Client: The target is a bacterial DUF309 domain-containing protein: MEPEFITPNSQRYSVRPFPAYRHLPFTNAHPFLDQDGHSYGEKLTPVDSFTTQNWHHCDEYLYSIDLFNHGFWWEAHERLKYVSIGAGRESEIGQFVQGLIQIAAALLKHFMQEETGASTLAELGAKRLQTFTGLYLGIDVDTLLAQLQDCLKTADAKYPQIHLVIS

The starting binder is an antibody Fv: VH: QVQLQQSGPGLVKPSGTLSLTCAVSGASITSSHFLSWVRQSPGRGLEWIGGIAANGYTFYSPSLKSRVTMSVDQPKNQFSLHLTSVTAADTAVYYCARKQDVLVYWGQGTLVTVSS VL: DIQLTQSPSSLSVSVGDRVTITCRASQAIFYELAWYQQKPGKAPKLLLYADGIRASGVPSRFSGSGSGTDFTLTISSLQPEDFATYYCQHNSNYQFFGGGTKVEIK

This is the structural model for those sequences.
């Protein structure tokens, strides 16, 4: 029912409140399309600018990391799509963010016990991210990929969390 | 081996109720991620009717929701479709489907004809 | 509601041809697009899920691409057993199908 995390660190990077529920496809209301969805009526738009110099000022990115770290994987992946578009989908940054989207989708499927879909998306996401060694957009890529691999070994494994390095 | 076997009448009178049942063997129905019904009118495309999620919530196609009901019978390992107030436009082959992870299992199909 | 528009509605092709079928979603979707193959008198068969991942046992000549609103199914070299109707589907709470594309071998 509730995911368990590798580090019970509750650090937040955005002040925005979490959604009323975690969207699990096929189990609860679609957040944006259903009238009783937690974000019904909200319109997402591409962020204006997202670069290696300004990522730590982008509230949509920071909020998406908060969502990721607290098991709102569907919400994280949906909002990160607009970060990727804002960075330019074909850009180096846009492709990195696309890898994060795939990892969030993989974790969502793993939580829902869709293990074949989870492992396939995780492999695709890891391939995107593995070319970015070290810190990128505040993320320790090697640590994230190691946590992802460990998480997918069992159905009751602890979930990855991203600790942003903002200095 | 998971198999879906459909049953129900192939002929229904106008204004009557179309009722079909799908029996699941080789797996517990409660392990299913999504159970659904799909239909296909002669010579036309696939039309999703509705589905039942693992937690029992139902999702119905907006065009049919006023006339459709779906249910699960756990003891019998079956799920069912009821479509009320049928017309000739409801004549179709009806399929049940079961989704588990990336696997999708289908029933054999049932032609239901609506005729006076 | 997400609407899926397939094109073309039908095509007539020869064995060995490269076939491209498109599906356009009315709103952006993400890893929720599936492709099905249906032969006459048979139930549909899942070919691709999550925008382009092949289901088990599906030949490598079938591939999918696209993201957001525009998706493509490609058959790199059509085989005699590939004549069928192909459907895209949104794999979400509401599992709407596209209108279908009939592939006829001539």
């Amino acid at each position: 029912m509730e995911p368990e995390f590798i580090t019970p660190n509750s650090q937040r990077y955005s002040v925005r409140p979490f959604p009323a529920y975690r969207h699990l496809p096929f189990t609860n209301a679609h957040p944006f399309l259903d009238q009783d969805g937690h974000s019904y009526g909200e319109k997402l738009t591409p962020v204006d600018s997202f670069t290696t110099q300004n990522w730590h000022h982008c509230d949509e990115y920071l909020y998406s990391i908060d969502l990721f770290n607290h098991g709102f994987w569907w919400e994280a992946h949906e909002r990160l799509k607009y970060v990727s578009i804002g960075a330019g989908r074909e850009s180096e940054i846009g492709q990195f963010v696309q890898g994060l989207i795939q990892i969030a989708a993989a974790l969502l499927k793993h939580f829902m016990q869709e293990e074949t879909g989870a492992s396939t998306l995780a492999e695709l996401g890891a391939k995107r991210l593995q070319t970015f060694t070290g810190l990128y957009l505040g993320i320790d890529v090697d640590t994230l990929l190691a946590q992802l691999q460990d998480c997918l070994k069992t159905a009751d494994a602890k979930y990855p969390q991203i600790h942003l390095v903002i200095s | 081996q998971v198999q879906l076997q459909q049953s129900g009448p192939g002929l229904v009178k106008p204004s009557g109720t179309l009722s079909l049942t799908c029996a699941v063997s080789g797996a517990s129905i409660t392990s299913s991620h999504f159970l659904s019904w799909v239909r296909q009118s002669p010579g036309r495309g696939l039309e999703w009717i509705g589905g039942i999620a693992a937690n029992g919530y139902t999702f119905y196609s907006p065009s049919l929701k006023s006339r459709v009901t779906m249910s699960v019978d756990q003891p019998k390992n079956q799920f069912s479709l009821h479509l009320t107030s049928v017309t000739a436009a409801d004549t179709a082959v009806y399929y049940c489907a079961r989704k588990q992870d990336v696997l999708v299992y289908w029933g054999q199909g049932t032609l239901v004809t609506v005729s006076s | 509601d997400i609407q899926l528009t397939q094109s073309p509605s039908s095509l007539s092709v020869s064995v060995g041809d490269r076939v491209t079928i498109t599906c356009r979603a009315s709103q952006a979707i993400f890893y929720e697009l599936a492709w099905y193959q249906q032969k006459p008198g048979k139930a549909p068969k899942l070919l691709l899920y999550a925008d382009g991942i092949r289901a088990s046992g599906v030949p490598s000549r079938f591939s999918g691409s696209g993201s957001g609103t525009d998706f493509t199914l490609t058959i790199s070299s059509l085989q005699p057993e590939d004549f069928a109707t192909y459907y895209c589907q949104h794999n979400s709470n509401y599992q709407f199908f596209g209108g279908g594309t009939k592939v006829e071998i001539k």

How does it sit?

Consultant: The structures and binding outcomes here are all computed, not measured. Numbering runs sequentially along each chain; HC and LC mark the antibody's heavy and light chains. HC F34, A53 and F59 gather around the target's loop residue F26, while HC CDR3 meets target E114 through G117. LC F30, Y31 and I53 lie against the target's helices, and LC Y94 reaches target D34.

Client: HC D101 packs against target E114 and T116, and hydrogen bonds to T116 and the backbone of E115, T116 and G117. HC D101Y: keep or toss?

Consultant: Toss; predicted binding is far worse. No reliable pose emerges. Aspartate probably caps the exposed backbone NH groups at the start of that helix, which a bulky ring cannot do.

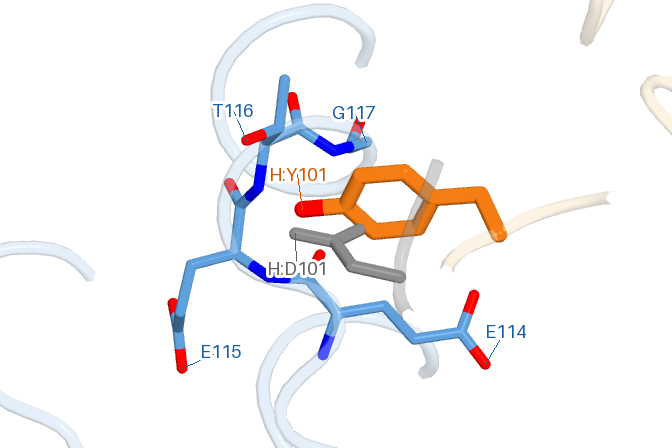
HC D101Y overlaid on the parent's pose near target E114 to G117, with the old side chain gray, the new one orange and the target blue. The close-ups each come from a single predicted structure, whose polar contacts are dashed; the text follows the consensus of the predictions, so the two can differ.

Client: Statement: HC D101N, at those same contacts, would impair recognition. True?

Consultant: True, predicted recognition is severely impaired, with no dependable pose. Asparagine has nearly the same shape, so the negative charge seems to matter despite target E114 nearby.

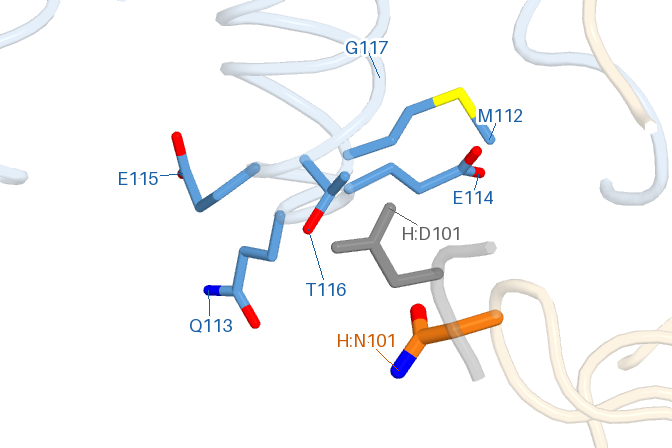
HC D101N beside target M112 to G117.

Client: Is HC D101E likely to strengthen binding there?

Consultant: No, it probably weakens it. Glutamate still bonds to the backbone of target E115 and T116, but loses G117. The longer side chain likely fits the cap less neatly.

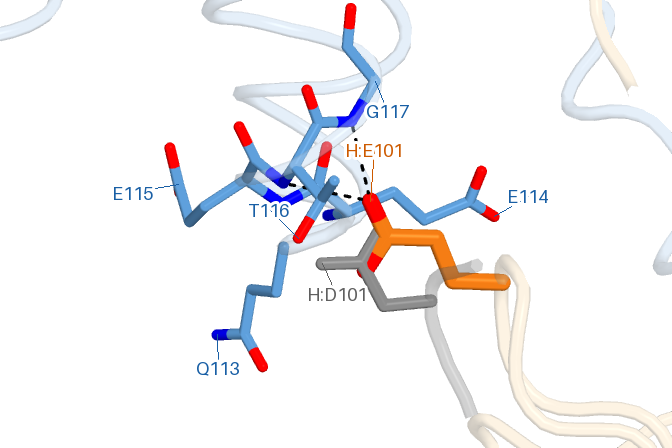
HC D101E beside target Q113 to G117.

Client: HC F34 rests on target F26, and HC V104 has no steady contact. Is HC F34Y with V104L predicted to strengthen or weaken binding?

Consultant: Neither; predicted binding stays about the same, so the parent sequence stands. Tyrosine still meets F26, and leucine stays clear of the target. Gains elsewhere, including a salt bridge from HC K99 to target E114, may offset lost packing by HC H33, A53 and N55.

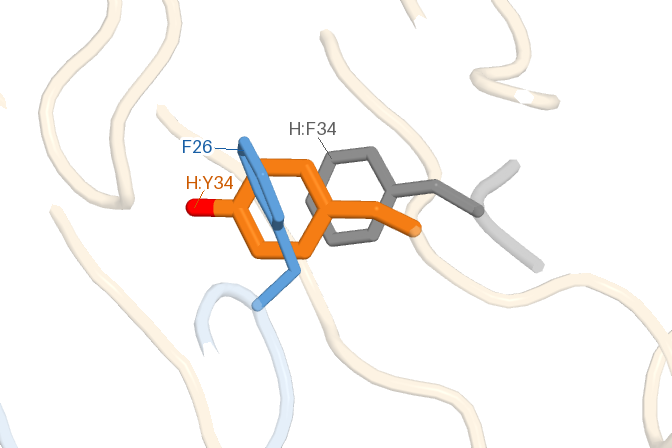
HC F34Y beside target F26.

Client: LC Y31 hydrogen bonds to target Q98 and Q102 and packs on Q102 and L121; LC G52 has no steady contact. Does LC Y31F with G52D reduce affinity?

Consultant: No, it raises predicted affinity, and this becomes the parent sequence. LC F31 packs against target I101 and Q102, while LC D52 makes no lasting contact. LC F30 gains target R89, and LC E32 bonds to target H77. Losing the hydroxyl may let the loop settle better, but this candidate alone cannot separate the mutations.

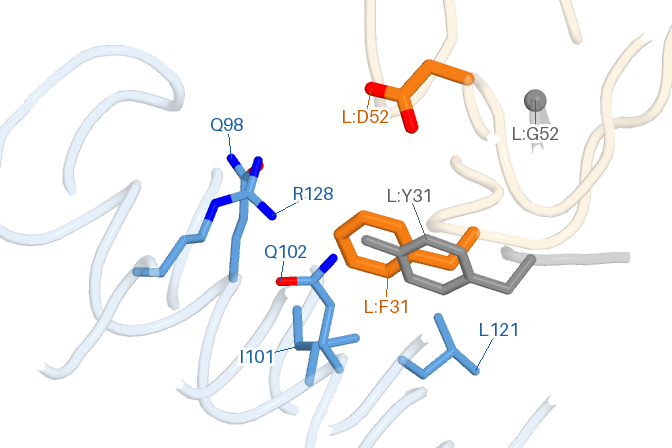
LC Y31F and G52D, with target Q98, I101, Q102, L121 and R128.

Client: HC F59 packs on target F26, and LC Y94 packs against and hydrogen bonds to target D34. Rate HC F59E with LC Y94D as positive, negative or null for affinity.

Consultant: Strongly negative, most likely, with no trustworthy pose. One acid replaces a hydrophobic partner of F26 and the other would face an aspartate; either could be responsible.

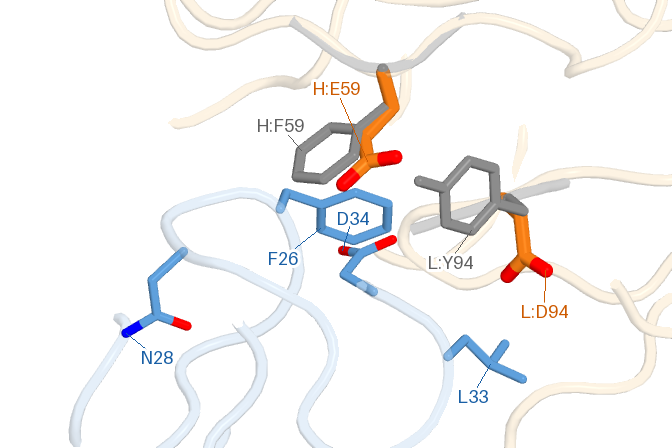
HC F59E and LC Y94D overlaid on the parent's pose near target F26, N28, L33 and D34.

Client: LC Y49, in the framework, grazes target T120, and LC A50 grazes L121. LC Y49F with A50E: keep or toss?

Consultant: Toss; predicted binding worsens. LC F49 has no steady contact, and LC E50 presses against target L121. A charge beside leucine may be costly, though the lost hydroxyl could also matter.

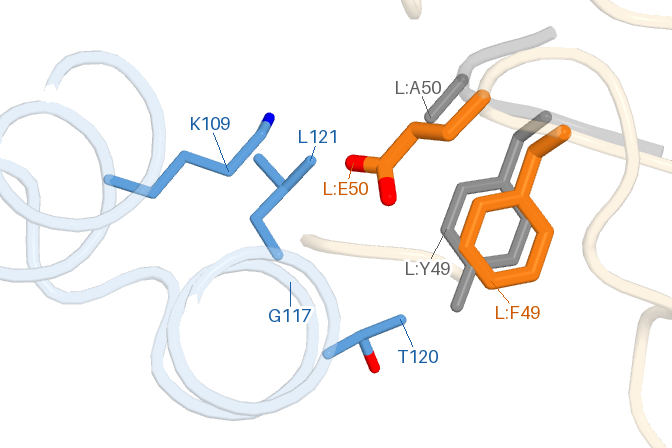
LC A50E and Y49F near target K109, G117, T120 and L121.

Client: LC F31 packs on target I101 and Q102. Statement: the reversion LC F31Y would impair recognition. True?

Consultant: True, by prediction. Tyrosine keeps that packing and bonds to target Q98, but LC E32 loses its bond to target H77. Since LC D52 stays in place, phenylalanine itself earns credit, perhaps for seating the loop better.

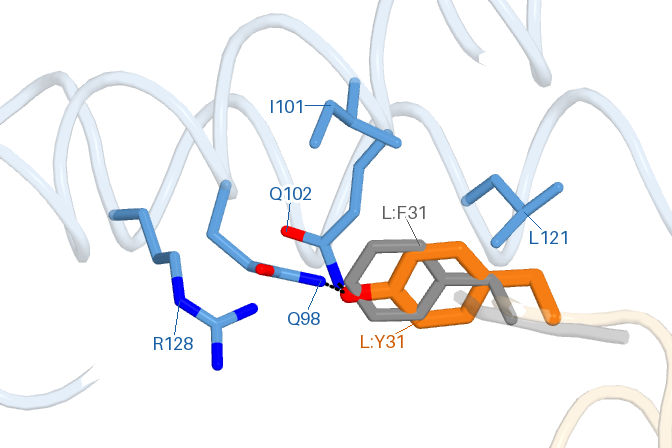
LC F31Y among target Q98, I101, Q102, L121 and R128.

Client: LC Y49 brushes target T120, and LC Y94 bonds to target D34. Is LC Y49H with Y94F likely to strengthen binding?

Consultant: No, it probably weakens it. Histidine makes no steady contact, phenylalanine only skims D34, and the bond from LC E32 to target H77 disappears. Losing the hydroxyl that bonds to D34 is a plausible cause, though not an isolated one.

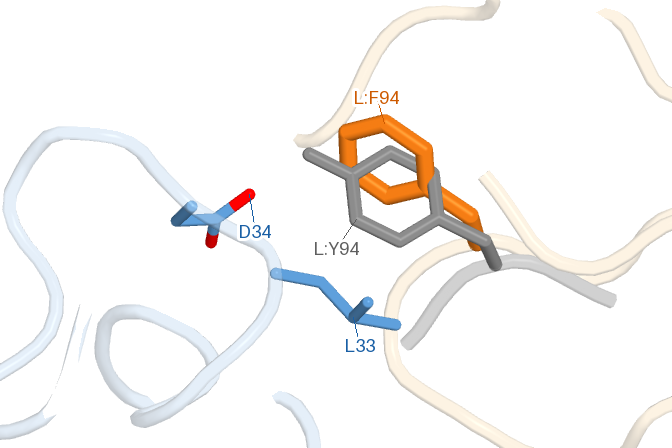
LC Y94F near target L33 and D34.

Client: HC D101 holds the backbone of target E115 to G117, and LC F30 now lies against target K81, I85, R89 and Q98. Is HC D101Q with LC F30L predicted to strengthen or weaken binding?

Consultant: Predicted to weaken it greatly, leaving no credible pose. Removing the charge at HC 101 could be enough, so this says little about leucine.

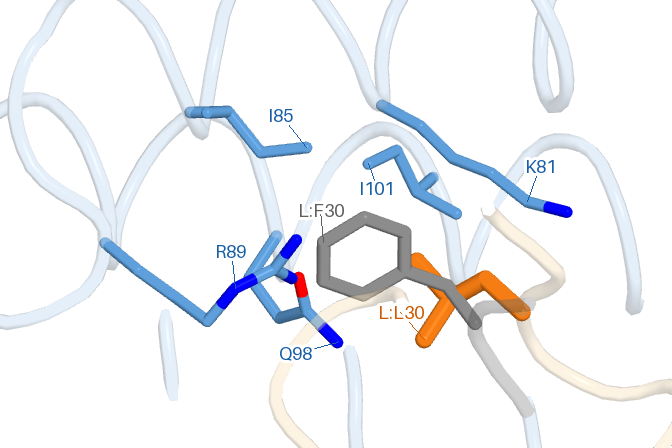
LC F30L near target K81, I85, R89, Q98 and I101.

Client: With LC F30 on that same patch and LC I53 on target T120 and L124, does LC F30M with I53F reduce affinity?

Consultant: Yes, it reduces predicted affinity. Methionine loses target Q98, and phenylalanine loses L124. Each seems to cover its patch less fully, and the blame cannot be divided.

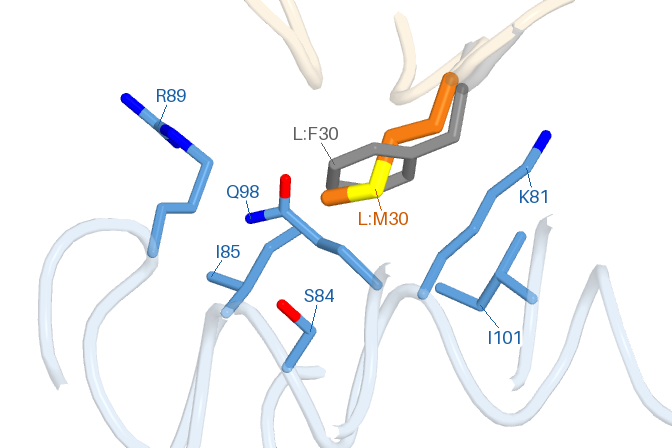
LC F30M near target K81, S84, I85, R89, Q98 and I101.

Client: Rate HC D101Q alone, replacing the aspartate bonded to target E115 to G117.

Consultant: Strongly negative, most likely, again without a reliable pose. It needs no help from LC F30L to do that. Glutamine fares worse than glutamate, as asparagine does against aspartate, which points to charge.

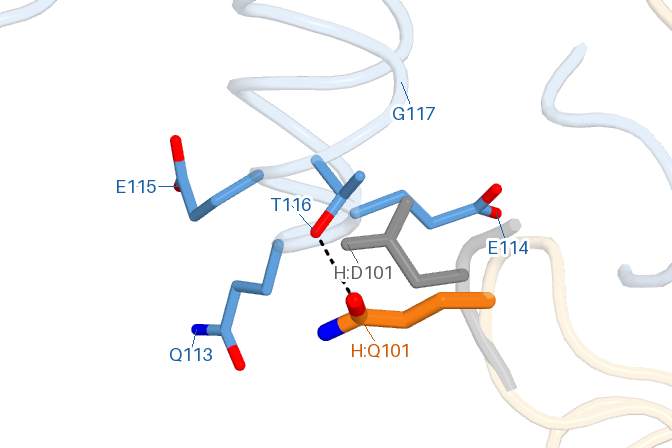
HC D101Q beside target Q113 to G117.

Client: HC F34 packs on target F26. HC F34M: keep or toss?

Consultant: Keep; predicted binding improves, making this the parent sequence. Methionine still packs on F26, and HC Y57 gains a bond to the backbone of target A29. A flexible hydrophobic side chain may accommodate F26 more comfortably than a rigid ring.

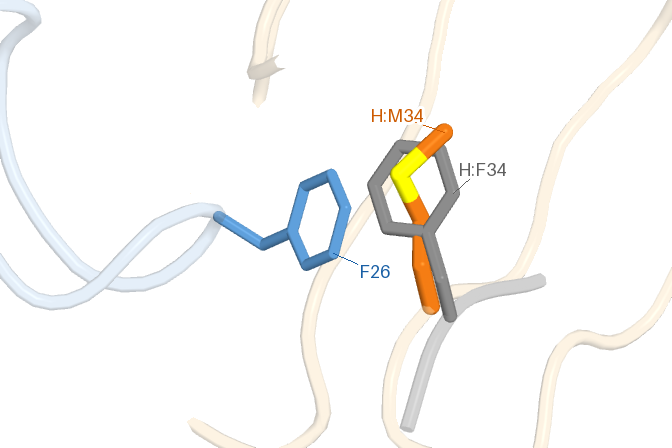
HC F34M beside target F26.

Client: HC D101 grips the start of the target helix, and LC Y94 bonds to target D34. Statement: HC D101T with LC Y94R would impair recognition. True?

Consultant: True, predicted recognition suffers badly, and no convincing pose forms. Arginine could in principle pair with D34, but losing the charged cap probably overwhelms any such benefit.

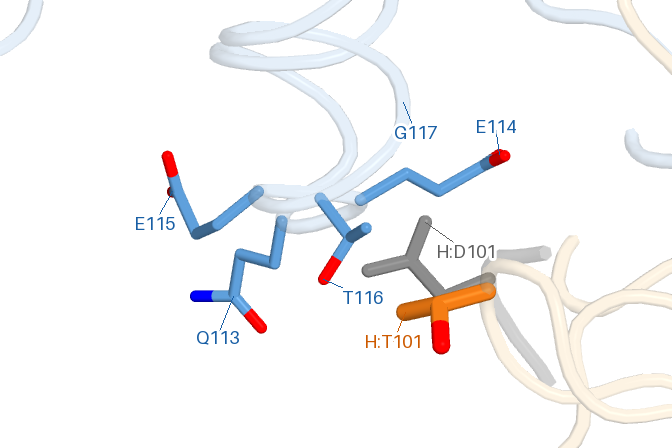
HC D101T overlaid on the parent's pose near target Q113 to G117.

Client: LC I53 packs on target T120 and L124. Is LC I53T likely to strengthen binding?

Consultant: No, it probably weakens it. Threonine keeps T120 but loses L124, and new contacts from LC F31 and Y49 do not compensate. As with phenylalanine here, the lost leucine contact suggests that isoleucine's aliphatic shape suits the spot.

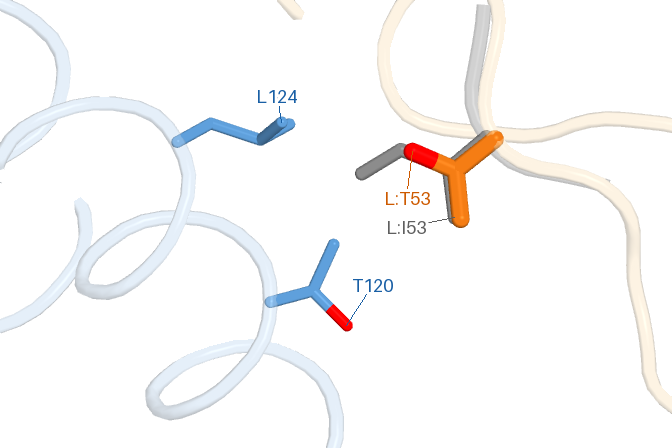
LC I53T beside target T120 and L124.

Client: HC A53 packs on target F26, and LC S92 lightly touches target F26 and H30. Is HC A53G with LC S92D predicted to strengthen or weaken binding?

Consultant: Predicted to strengthen it, so both join the parent sequence. Glycine only brushes F26, aspartate adds a slight touch on target W74, and HC Y57 loses its bond to target A29. These contacts do not explain the gain, and neither mutation can claim it alone.

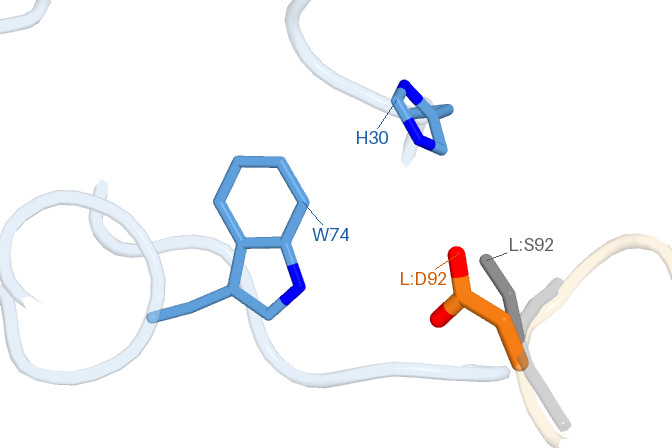
LC S92D near target H30 and W74.

Client: LC I29 just reaches target K81. Does LC I29N reduce affinity?

Consultant: No, it leaves predicted affinity about as is, and the parent sequence stands. Asparagine bonds to target E78, packs on target F32 and bonds through its backbone to target H30. But LC F30 loses target K81, I85 and R89, which may cancel the gains.

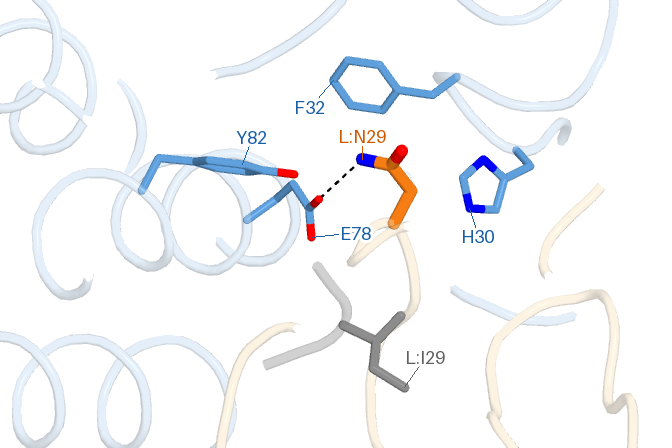
LC I29N, with the parent overlaid on the new pose, near target H30, F32, E78 and Y82.

Client: Which design comes out best?

Consultant: The one carrying HC F34M and A53G with LC Y31F, G52D and S92D: VH: QVQLQQSGPGLVKPSGTLSLTCAVSGASITSSHMLSWVRQSPGRGLEWIGGIGANGYTFYSPSLKSRVTMSVDQPKNQFSLHLTSVTAADTAVYYCARKQDVLVYWGQGTLVTVSS VL: DIQLTQSPSSLSVSVGDRVTITCRASQAIFFELAWYQQKPGKAPKLLLYADDIRASGVPSRFSGSGSGTDFTLTISSLQPEDFATYYCQHNDNYQFFGGGTKVEIK

Its modelled interface is confident, and its predicted binding is far better than the starting design's.

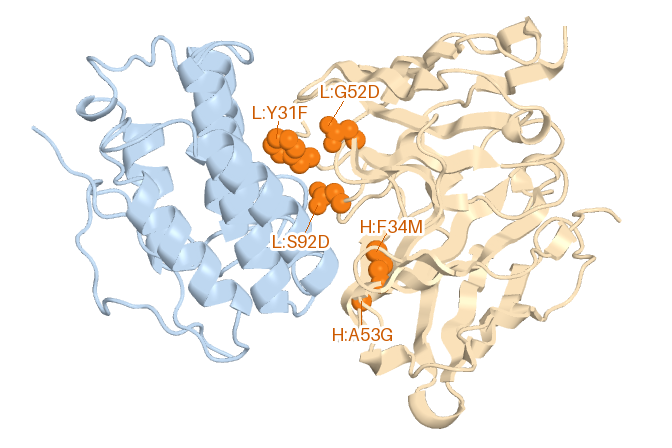
The final complex, with the target pale blue, the binder pale orange and side chains that differ from the start as orange spheres.

Client: What does this target want from a binder?

Consultant: Above all, the predictions favor aspartate at HC 101, a short acid against the backbone of target E115 to G117. Around target F26 they favor hydrophobic partners, with methionine at HC 34 and phenylalanine retained at HC 59.

Along the helices, they favor phenylalanine at LC 31 against target I101 and Q102, and isoleucine at LC 53 reaching L124. The best model also keeps LC F30 across target K81, I85 and R89, LC E32 paired with target H77 and K81, and LC Y94 bonded to target D34, though these are not tested in isolation.

Avoid replacing HC D101, restoring the hydroxyl at LC 31, or trading packing for polarity at LC 53. Be wary of acids at HC 59, LC 50 and LC 94, each seen only in a paired candidate. An added hydrogen bond need not improve predicted binding when contacts elsewhere are lost.